The target is a bacterial protein containing an FHA domain, and the sequence used here may be just one domain of it. The site is a stretch of beta strand with exposed backbone and hydrophobic side chains, bordered by loops rich in acidic residues.

Target sequence: MRGRLIVQATQAVLPLPVGRSEVFIGREDPVSNVFPDIDLTDHGGDEGGVSRRHARIFVQGGQLYLEDLNSTNFTYVNQQKLTPGQPHPLSNGDEIRFGRVKLTFSM

The binder is a 116-residue nanobody that starts as: QVQLVESGGGLVQPGGRLRLSCAASGFSGPLRTVQWYRQSPGTERELVAAINNRIGVTDYGDSVKGRFTISRDNAKTTVYLEMNSLKPEDTATYYCSAVVRGKLYWGRGTQVTVSS

Structure prediction before any mutation:
């Protein structure tokens, strides 16, 4: 997959891995051996209520999708709350919020 | 207190190469979220390269893709930008930035000048 998430508060760049069809988003928990592909721990994940396994981005039919993995504090795209387990298509410029952490998706 | 220090800039001819380094002081852990930006006078800063995550996922600006490579040392305390096939358009001040515990830090910049 291709693209990046940009943390709105800091403008930090979180690239999506090339050659992967699925990535997991959340905050890390070494005690439980949880290490997300997109790790929001250093980007306000604890304070913003990001779950350890919060969401995933995956490719299907050449399209990127975002799916909430039944997170505690929800996933929003352009201020619209996602239904857990229901893929939502991602477009360039989409505003994404995991709990209280805000990002922009850019291709 | 955390300070980012860039080094390795200088004057180089077109087609040449340079290696920039970025290291932190006041912080002894690995740098997981690092990006290089550049800025020429009268322009906005532009993303050059980024490296993130434990496994080192990378990203590049379109104008440098295929010519520049971002990497880290084994300890992940120093981040490098290897710049090959340099062009006059690459002339800029290059800044390292990193997020440490939710705060963005910037280095003071290192000048790269590509001129014959």
């Amino acid at each position: 997959m291709r693209g990046r998430l940009i943390v709105q508060a800091t403008q930090a760049v979180l690239p999506l891995p090339v050659g992967r069809s699925e990535v997991f988003i959340g905050r890390e928990d070494p005690v439980s051996n949880v290490f997300p592909d997109i790790d929001l721990t250093d980007h306000g994940g604890d304070e913003g209520g990001v779950s350890r396994r919060h969401a995933r981005i995956f490719v299907q039919g050449g399209q990127l999708y975002l799916e909430d993995l039944n997170s505690t504090n929800f996933t929003y795209v352009n201020q619209q709350k996602l239904t857990p387990g229901q893929p939502h298509p991602l477009s360039n410029g989409d505003e994404i919020r995991f709990g209280r952490v805000k990002l922009t998706f850019s291709m | 207190q955390v300070q980012l220090v860039e080094s390795g800039g200088g004057l180089v001819q077109p087609g040449g190469r340079l290696r920039l380094s970025c290291a932190a002081s006041g912080f002894s852990g690995p740098l997981r979220t690092v990006q290089w930006y550049r800025q020429s006078p009268g322009t906005e800063r532009e993303l050059v390269a980024a490296i993130n995550n434990r496994i080192g996922v990378t990203d590049y600006g379109d104008s440098v893709k295929g010519r520049f490579t971002i990497s880290r040392d084994n300890a992940k305390t120093t981040v490098y930008l290897e710049m090959n096939s340099l062009k006059p358009e690459d002339t800029a001040t290059y800044y390292c930035s990193a997020v440490v515990r939710g705060k963005l830090y910037w280095g003071r910049g290192t000048q790269v000048t590509v001129s014959s």

Residues are numbered sequentially along each chain, not by an antibody scheme. Every structure and binding outcome here is computed, and nothing has been measured.

In the starting model, the nanobody's Gln35 and Tyr37 hydrogen-bond to the strand's backbone, while its Leu47, Ala50, Asn52 and Val57 lie along the target's surface from Val13 to Pro17. Its Arg32 and Asp59 form salt bridges with the target's Glu28 and Arg4, respectively. Each candidate mutates the best design so far, and its mutations are kept only if it scores above that design.

The first candidate is Ala50Met, in CDR2, where the alanine rests against the target's Val13. It is predicted to bind more weakly than the start. Methionine reaches beyond Val13 to the target's Arg4 and Pro15, but the nanobody's Asp59 stops packing against Arg4. The longer side chain may be crowding its neighbors.

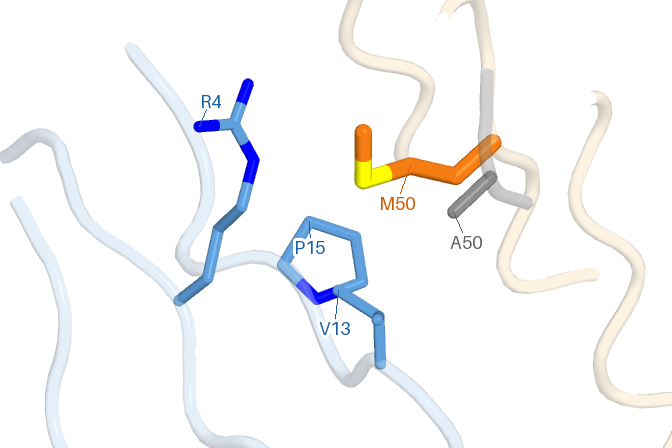
Ala50Met beside the target's Arg4, Val13 and Pro15, with the old side chain gray, the new one orange and target residues blue. Each close-up shows one of several predicted models, with close polar atoms joined by dashes; some don't hold up in repeat predictions, and the text doesn't count them.

Next, Thr33Ile is paired with Ala50Ile. Thr33, in CDR1, touches and hydrogen-bonds to the target's His43, while Ala50 meets its Val13. This candidate scores far below the start and has no reliable binding pose. Losing a polar contact while adding bulk at both positions is a plausible cause.

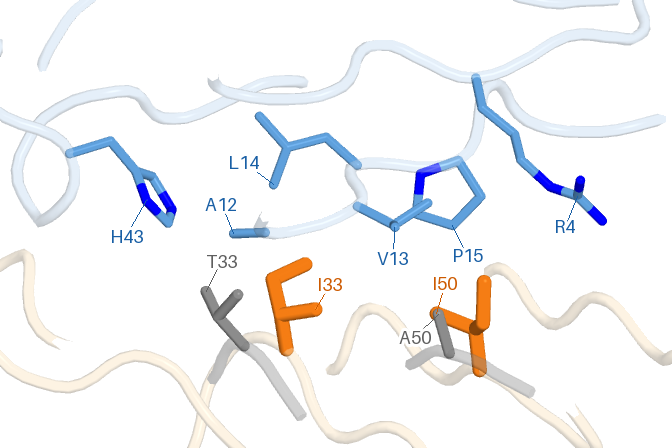
Thr33Ile and Ala50Ile with the target's Val13, Pro15 and His43.

Ala50Ile alone changes only the side chain facing the target's Val13. It scores below the start, though less severely than the pair, which points to additional harm from Thr33Ile. Isoleucine touches the target's Val13 and Pro15, but the nanobody's Leu47 and Asp59 lose packing contacts. Again, bulk here seems to displace neighbors.

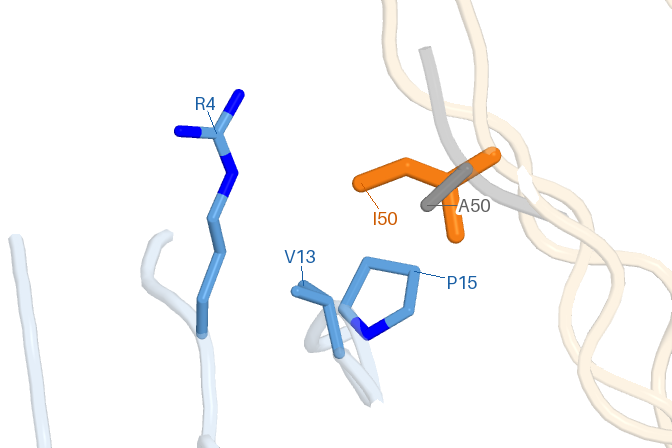
Ala50Ile against the target's Arg4, Val13 and Pro15.

Gln35Arg replaces the CDR1 glutamine that hydrogen-bonds to the backbone of the target's Val13. Predicted binding is far weaker, and the nanobody can no longer be placed with confidence. Arginine can donate hydrogen bonds too, but it is probably too long for this spot, and its charge would be costly to bury.

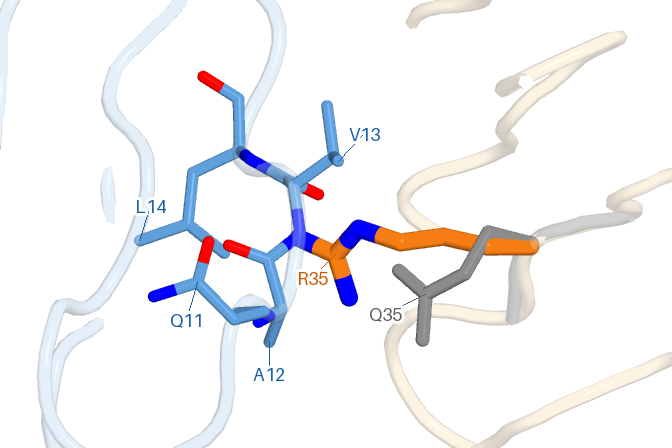
Gln35Arg laid onto the earlier design's pose, beside target residues Gln11 to Leu14.

Thr33Asn alters the partner of the target's His43, and the accompanying Arg101Lys changes a CDR3 residue with no steady contact. The candidate scores about level with the start, so neither is kept. Asparagine preserves the His43 hydrogen bond and touches the target's Leu14, while the lysine stays unengaged. A small polar substitute appears acceptable at position 33.

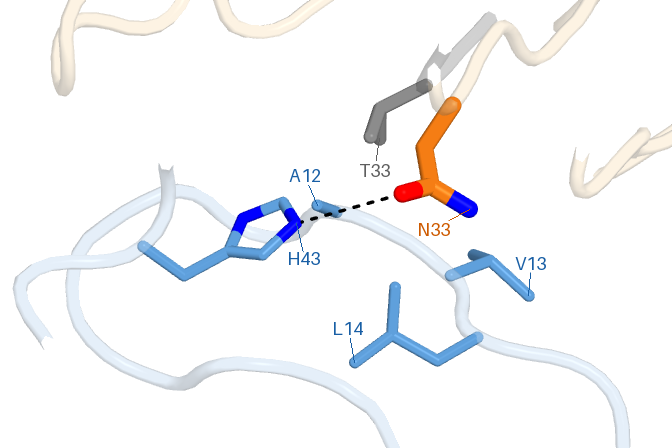
Thr33Asn near the target's Leu14 and His43.

Asp59Ile comes with Leu104Ile. Asp59, in CDR2, lies against the target's Pro15 and forms the salt bridge with its Arg4; Leu104, in CDR3, touches the target's Thr10. Predicted binding hardly changes. Ile59 packs against the target's Gly3, Arg4 and Pro15, and Ile104 still reaches Thr10. Nonpolar contact may make up for the missing salt bridge.

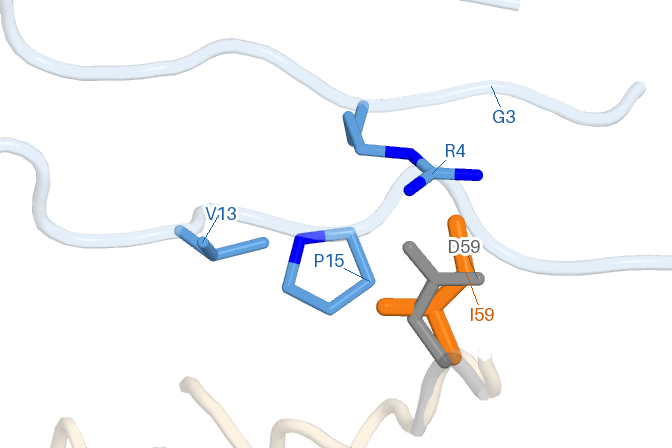
Asp59Ile with the target's Gly3, Arg4 and Pro15.

Thr33Leu and Ala50Ser revisit the residues facing the target's His43 and Val13. Together they score far below the start, with no dependable pose. Leucine's side chain cannot hydrogen-bond to His43, which makes it the likelier culprit, although this pair does not separate the two effects.

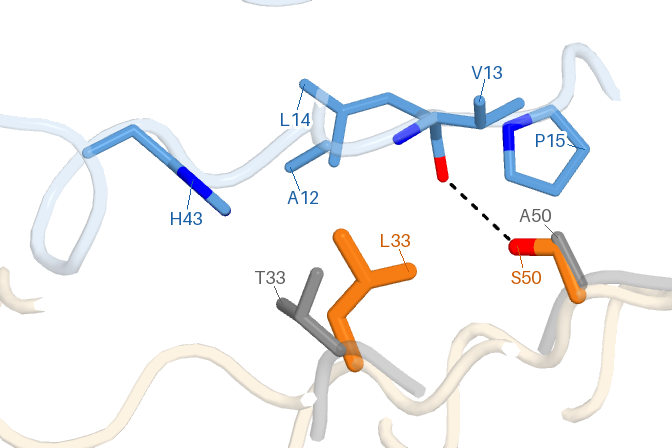
Thr33Leu and Ala50Ser beside the target's Val13 and His43.

The next candidate combines Asp59Tyr, at the contact with the target's Arg4 and Pro15, and Val99Glu, at a CDR3 valine nestled against the target's Ala12 and His43. It is predicted to bind far more weakly, and no convincing complex emerges. Glutamate may bury a negative charge near an acidic loop, or the tyrosine may be too large.

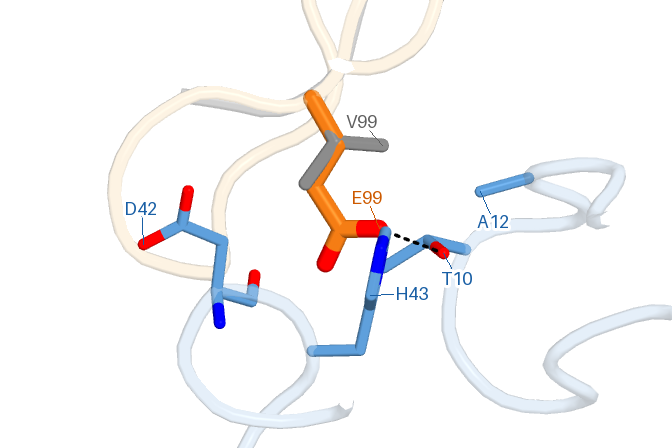
Val99Glu among the target's Thr10, Ala12, Asp42 and His43.

Thr33Trp and Asn53Phe put aromatic rings in place of side chains that hydrogen-bond to the target's His43 and Asp37 backbone, respectively. The result falls far below the start, and its pose is uncertain. Trading small polar groups for large rings could both break those bonds and hold the surfaces apart.

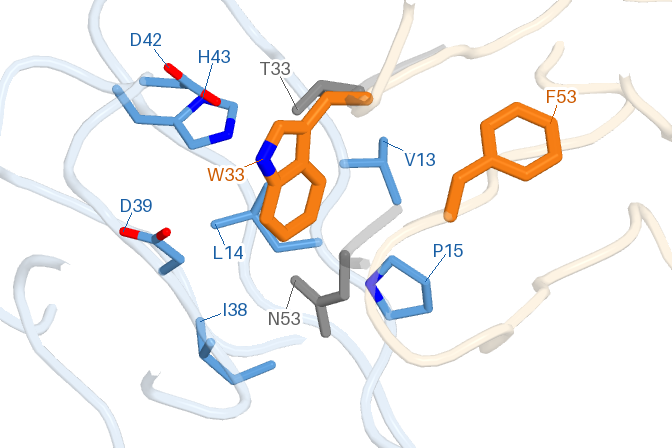
Thr33Trp and Asn53Phe near the target's Leu14, Asp39 and His43.

Thr58Ile changes a CDR2 residue that only grazes the target's Pro15, while Arg101Tyr changes one with no lasting contact. This pair is predicted to bind more weakly and yields no trustworthy pose. The original contacts do not explain the loss.

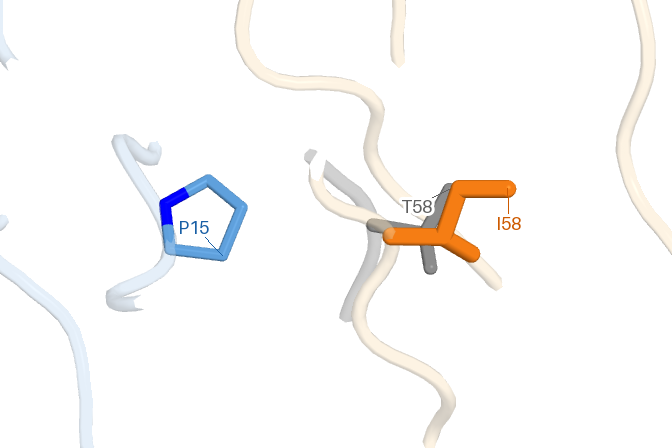
Thr58Ile next to the target's Pro15.

Asp59Arg reverses the charge facing the target's Arg4, and Leu104Met changes the side chain on its Thr10. The candidate scores far below the start, without a well-defined pose. Repulsion between the two arginines is a likely reason, though the methionine may contribute.

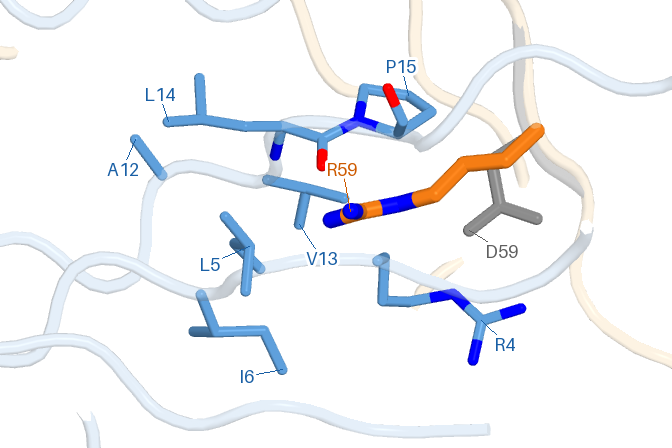
Asp59Arg laid onto the earlier design's pose, near the target's Arg4, Val13 and Pro15.

Pro30Arg and Val57Ala follow. Pro30, in CDR1, has no consistent partner, and Val57, in CDR2, sits on the target's Pro15 and Pro17. The candidate is predicted to bind far more tightly and becomes the best design so far.

Ala57 still touches both prolines, and Arg30 makes no stable contact. Elsewhere, the nanobody's Thr33, Gln35 and Arg54 gain packing against the target's Leu14, Val13 and Asp37, respectively. The smaller alanine may let the nanobody settle closer, while arginine could relax CDR1 or complement the acidic surface. Neither mutation can take sole credit.

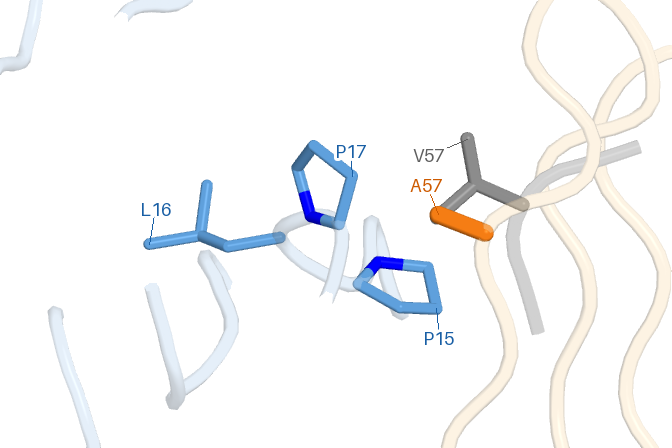
Val57Ala beside the target's Pro15, Leu16 and Pro17.

Val99Thr puts a hydroxyl where the valine now meets the target's Asp42 and His43. It scores about the same as the best design so far and is not kept. Threonine retains both contacts, probably because its branched shape closely matches valine's.

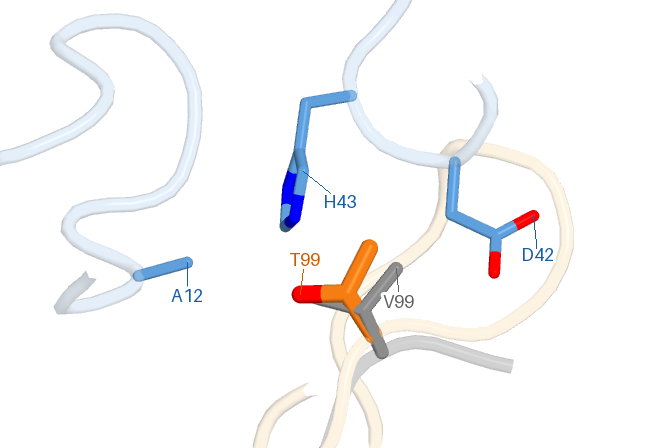
Val99Thr with the target's Ala12, Asp42 and His43.

Asn52Asp changes a CDR2 residue that now hydrogen-bonds to the backbone of the target's Asp37. Predicted binding weakens. The aspartate only brushes the target's Pro15 and Asp37, and the nanobody's Arg54 loses its packing against Asp37. Removing a hydrogen-bond donor and adding negative charge beside an acidic loop seems costly, at least in this design.

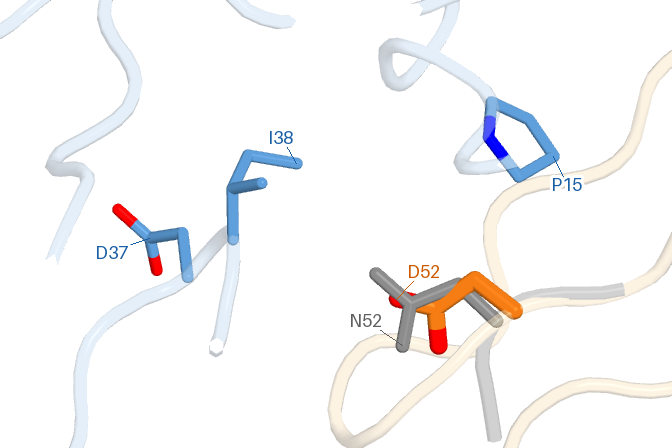
Asn52Asp near the target's Pro15, Asp37 and Ile38.

Gly102Leu adds a side chain in CDR3, where the glycine just skims the target's Asp42. It scores above the best design so far and is carried forward. Leu102 forms a backbone-to-backbone hydrogen bond with Asp42 and lies against the target's His43 and Gly44. The nanobody's Arg32 also gains packing along this loop, although its Thr33 loses contact with His43 and its Arg54 stops packing against the target's Asp37. Leucine probably anchors CDR3 by covering surface that glycine could not reach.

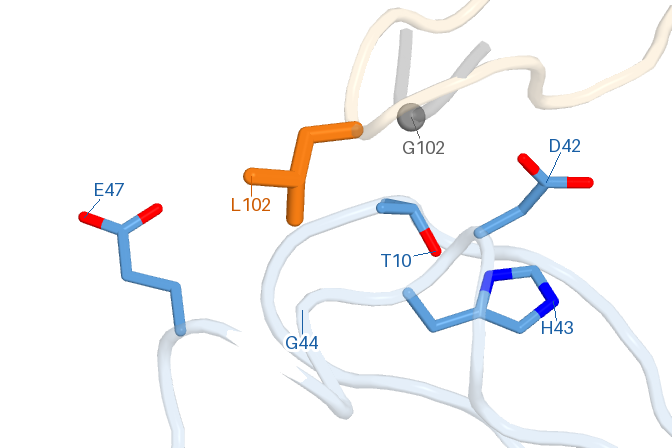
Gly102Leu beside the target's Asp42, His43 and Gly44.

Ile55Leu and Leu102Ile shift the branching of two side chains, one on the target's Pro17 and Asp37, the other on its His43 and Gly44. The pair is predicted to bind more weakly. Leu55 keeps the same partners, and Ile102 keeps the backbone bond but trades packing against Gly44 for Asp42. The nanobody's Arg32 loses its packing along that loop. Branching nearer the backbone may fit position 102 less well, though Ile55Leu could share the blame.

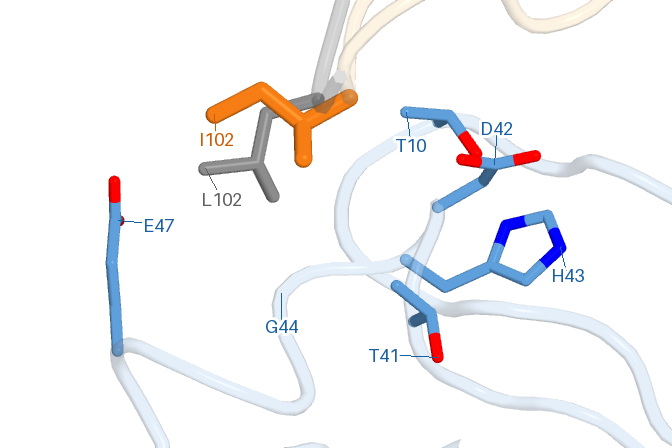
Leu102Ile beside the target's Asp42, His43 and Gly44.

Arg32Asn and Arg54Met remove two positive charges. Both arginines now form salt bridges with the target's Glu28 and Asp39, and Arg32 also pairs with its Asp42. Predicted binding is about unchanged, and the arginines stay. Asn32 hydrogen-bonds to the target's His43 and Asp39 backbone, while Met54 rests on its Phe35 and Asp39. These contacts may offset the lost bridges, which often add little when exposed to water.

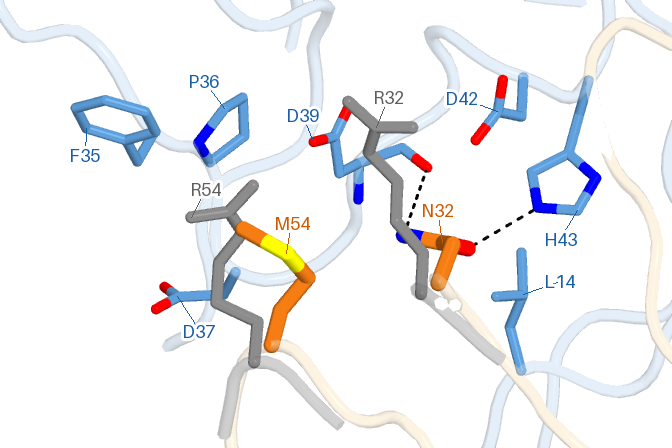
Arg32Asn and Arg54Met with the target's Phe35, Asp39 and His43.

Ala50Ser returns to the contact with the target's Val13, this time with Ile51Val, at a residue that grazes its Pro15. The candidate roughly ties the best design so far and is set aside. Serine keeps the Val13 packing and hydrogen-bonds to its backbone, while Val51 has no lasting contact. Serine thus seems small enough for position 50, strengthening the earlier suspicion of Thr33Leu.

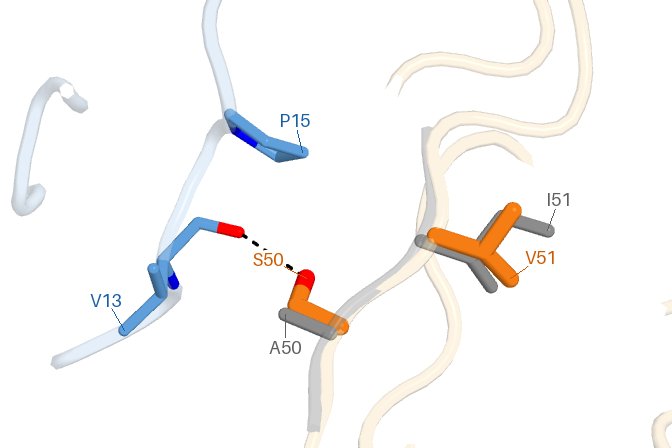
Ala50Ser and Ile51Val near the target's Val13 and Pro15.

Asn52Asp is now paired with Leu104Val. Asn52 still bonds to the backbone of the target's Asp37, and Leu104 only brushes its Thr10. The pair is predicted to bind more tightly, and both mutations are kept.

Val104 packs against Thr10, while Asp52 again loses the hydrogen bond. The nanobody's Arg32 gives up its Glu28 salt bridge and some packing, but now bonds to the backbone of the target's Pro36 and Asp37. That rearrangement or the valine's fit may offset the loss. Since Asn52Asp alone scored lower before Leu102 arrived, its effect may depend on its surroundings.

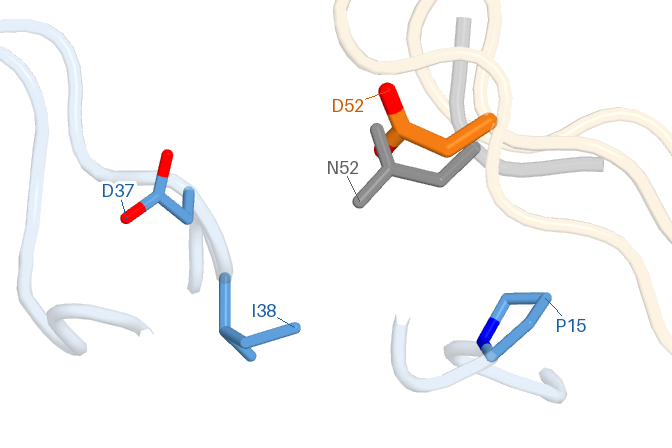
Asn52Asp with the target's Pro15, Asp37 and Ile38.

This candidate is the best overall. It carries Pro30Arg, Asn52Asp, Val57Ala, Gly102Leu and Leu104Val, scores far above the start and has a confidently predicted interface.

Final sequence: QVQLVESGGGLVQPGGRLRLSCAASGFSGRLRTVQWYRQSPGTERELVAAIDNRIGATDYGDSVKGRFTISRDNAKTTVYLEMNSLKPEDTATYYCSAVVRLKVYWGRGTQVTVSS

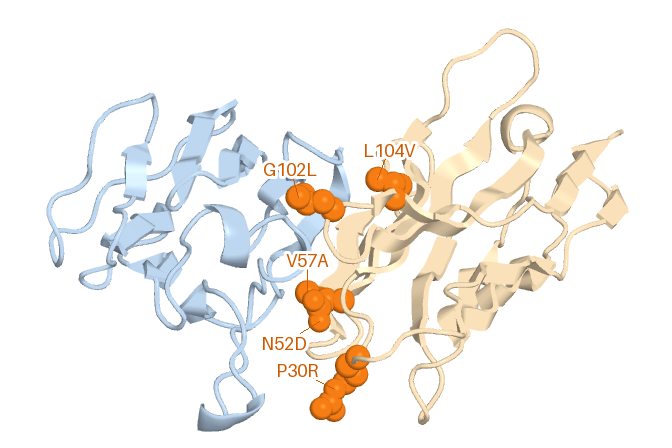
The final complex, with the target pale blue, the nanobody pale orange and the mutated side chains as orange spheres.

The predictions favor a binder that lies close along the target's strand. The nanobody's Gln35 bonds to the backbone of the target's Val13, while Leu47 and a small residue at position 50 cover its side chain. Ile55 and a compact Ala57, which arrived together with Arg30, cover the target's Pro15 and Pro17. Position 59 meets the target's Arg4 with aspartate, though isoleucine appears tolerated.

At the loops, the models favor leucine at nanobody position 102 against the target's His43 and Gly44, valine or threonine at 99 beside His43, and a modest aliphatic residue at 104 on the target's Thr10. The nanobody's Arg32 and Arg54 engage the acidic region, but their charges appear replaceable. The predictions disfavor bulk at position 50 and arginine at 35. On the less direct evidence of paired mutations, they also argue against large nonpolar residues at 33, positive charge at 59 and negative charge at 99.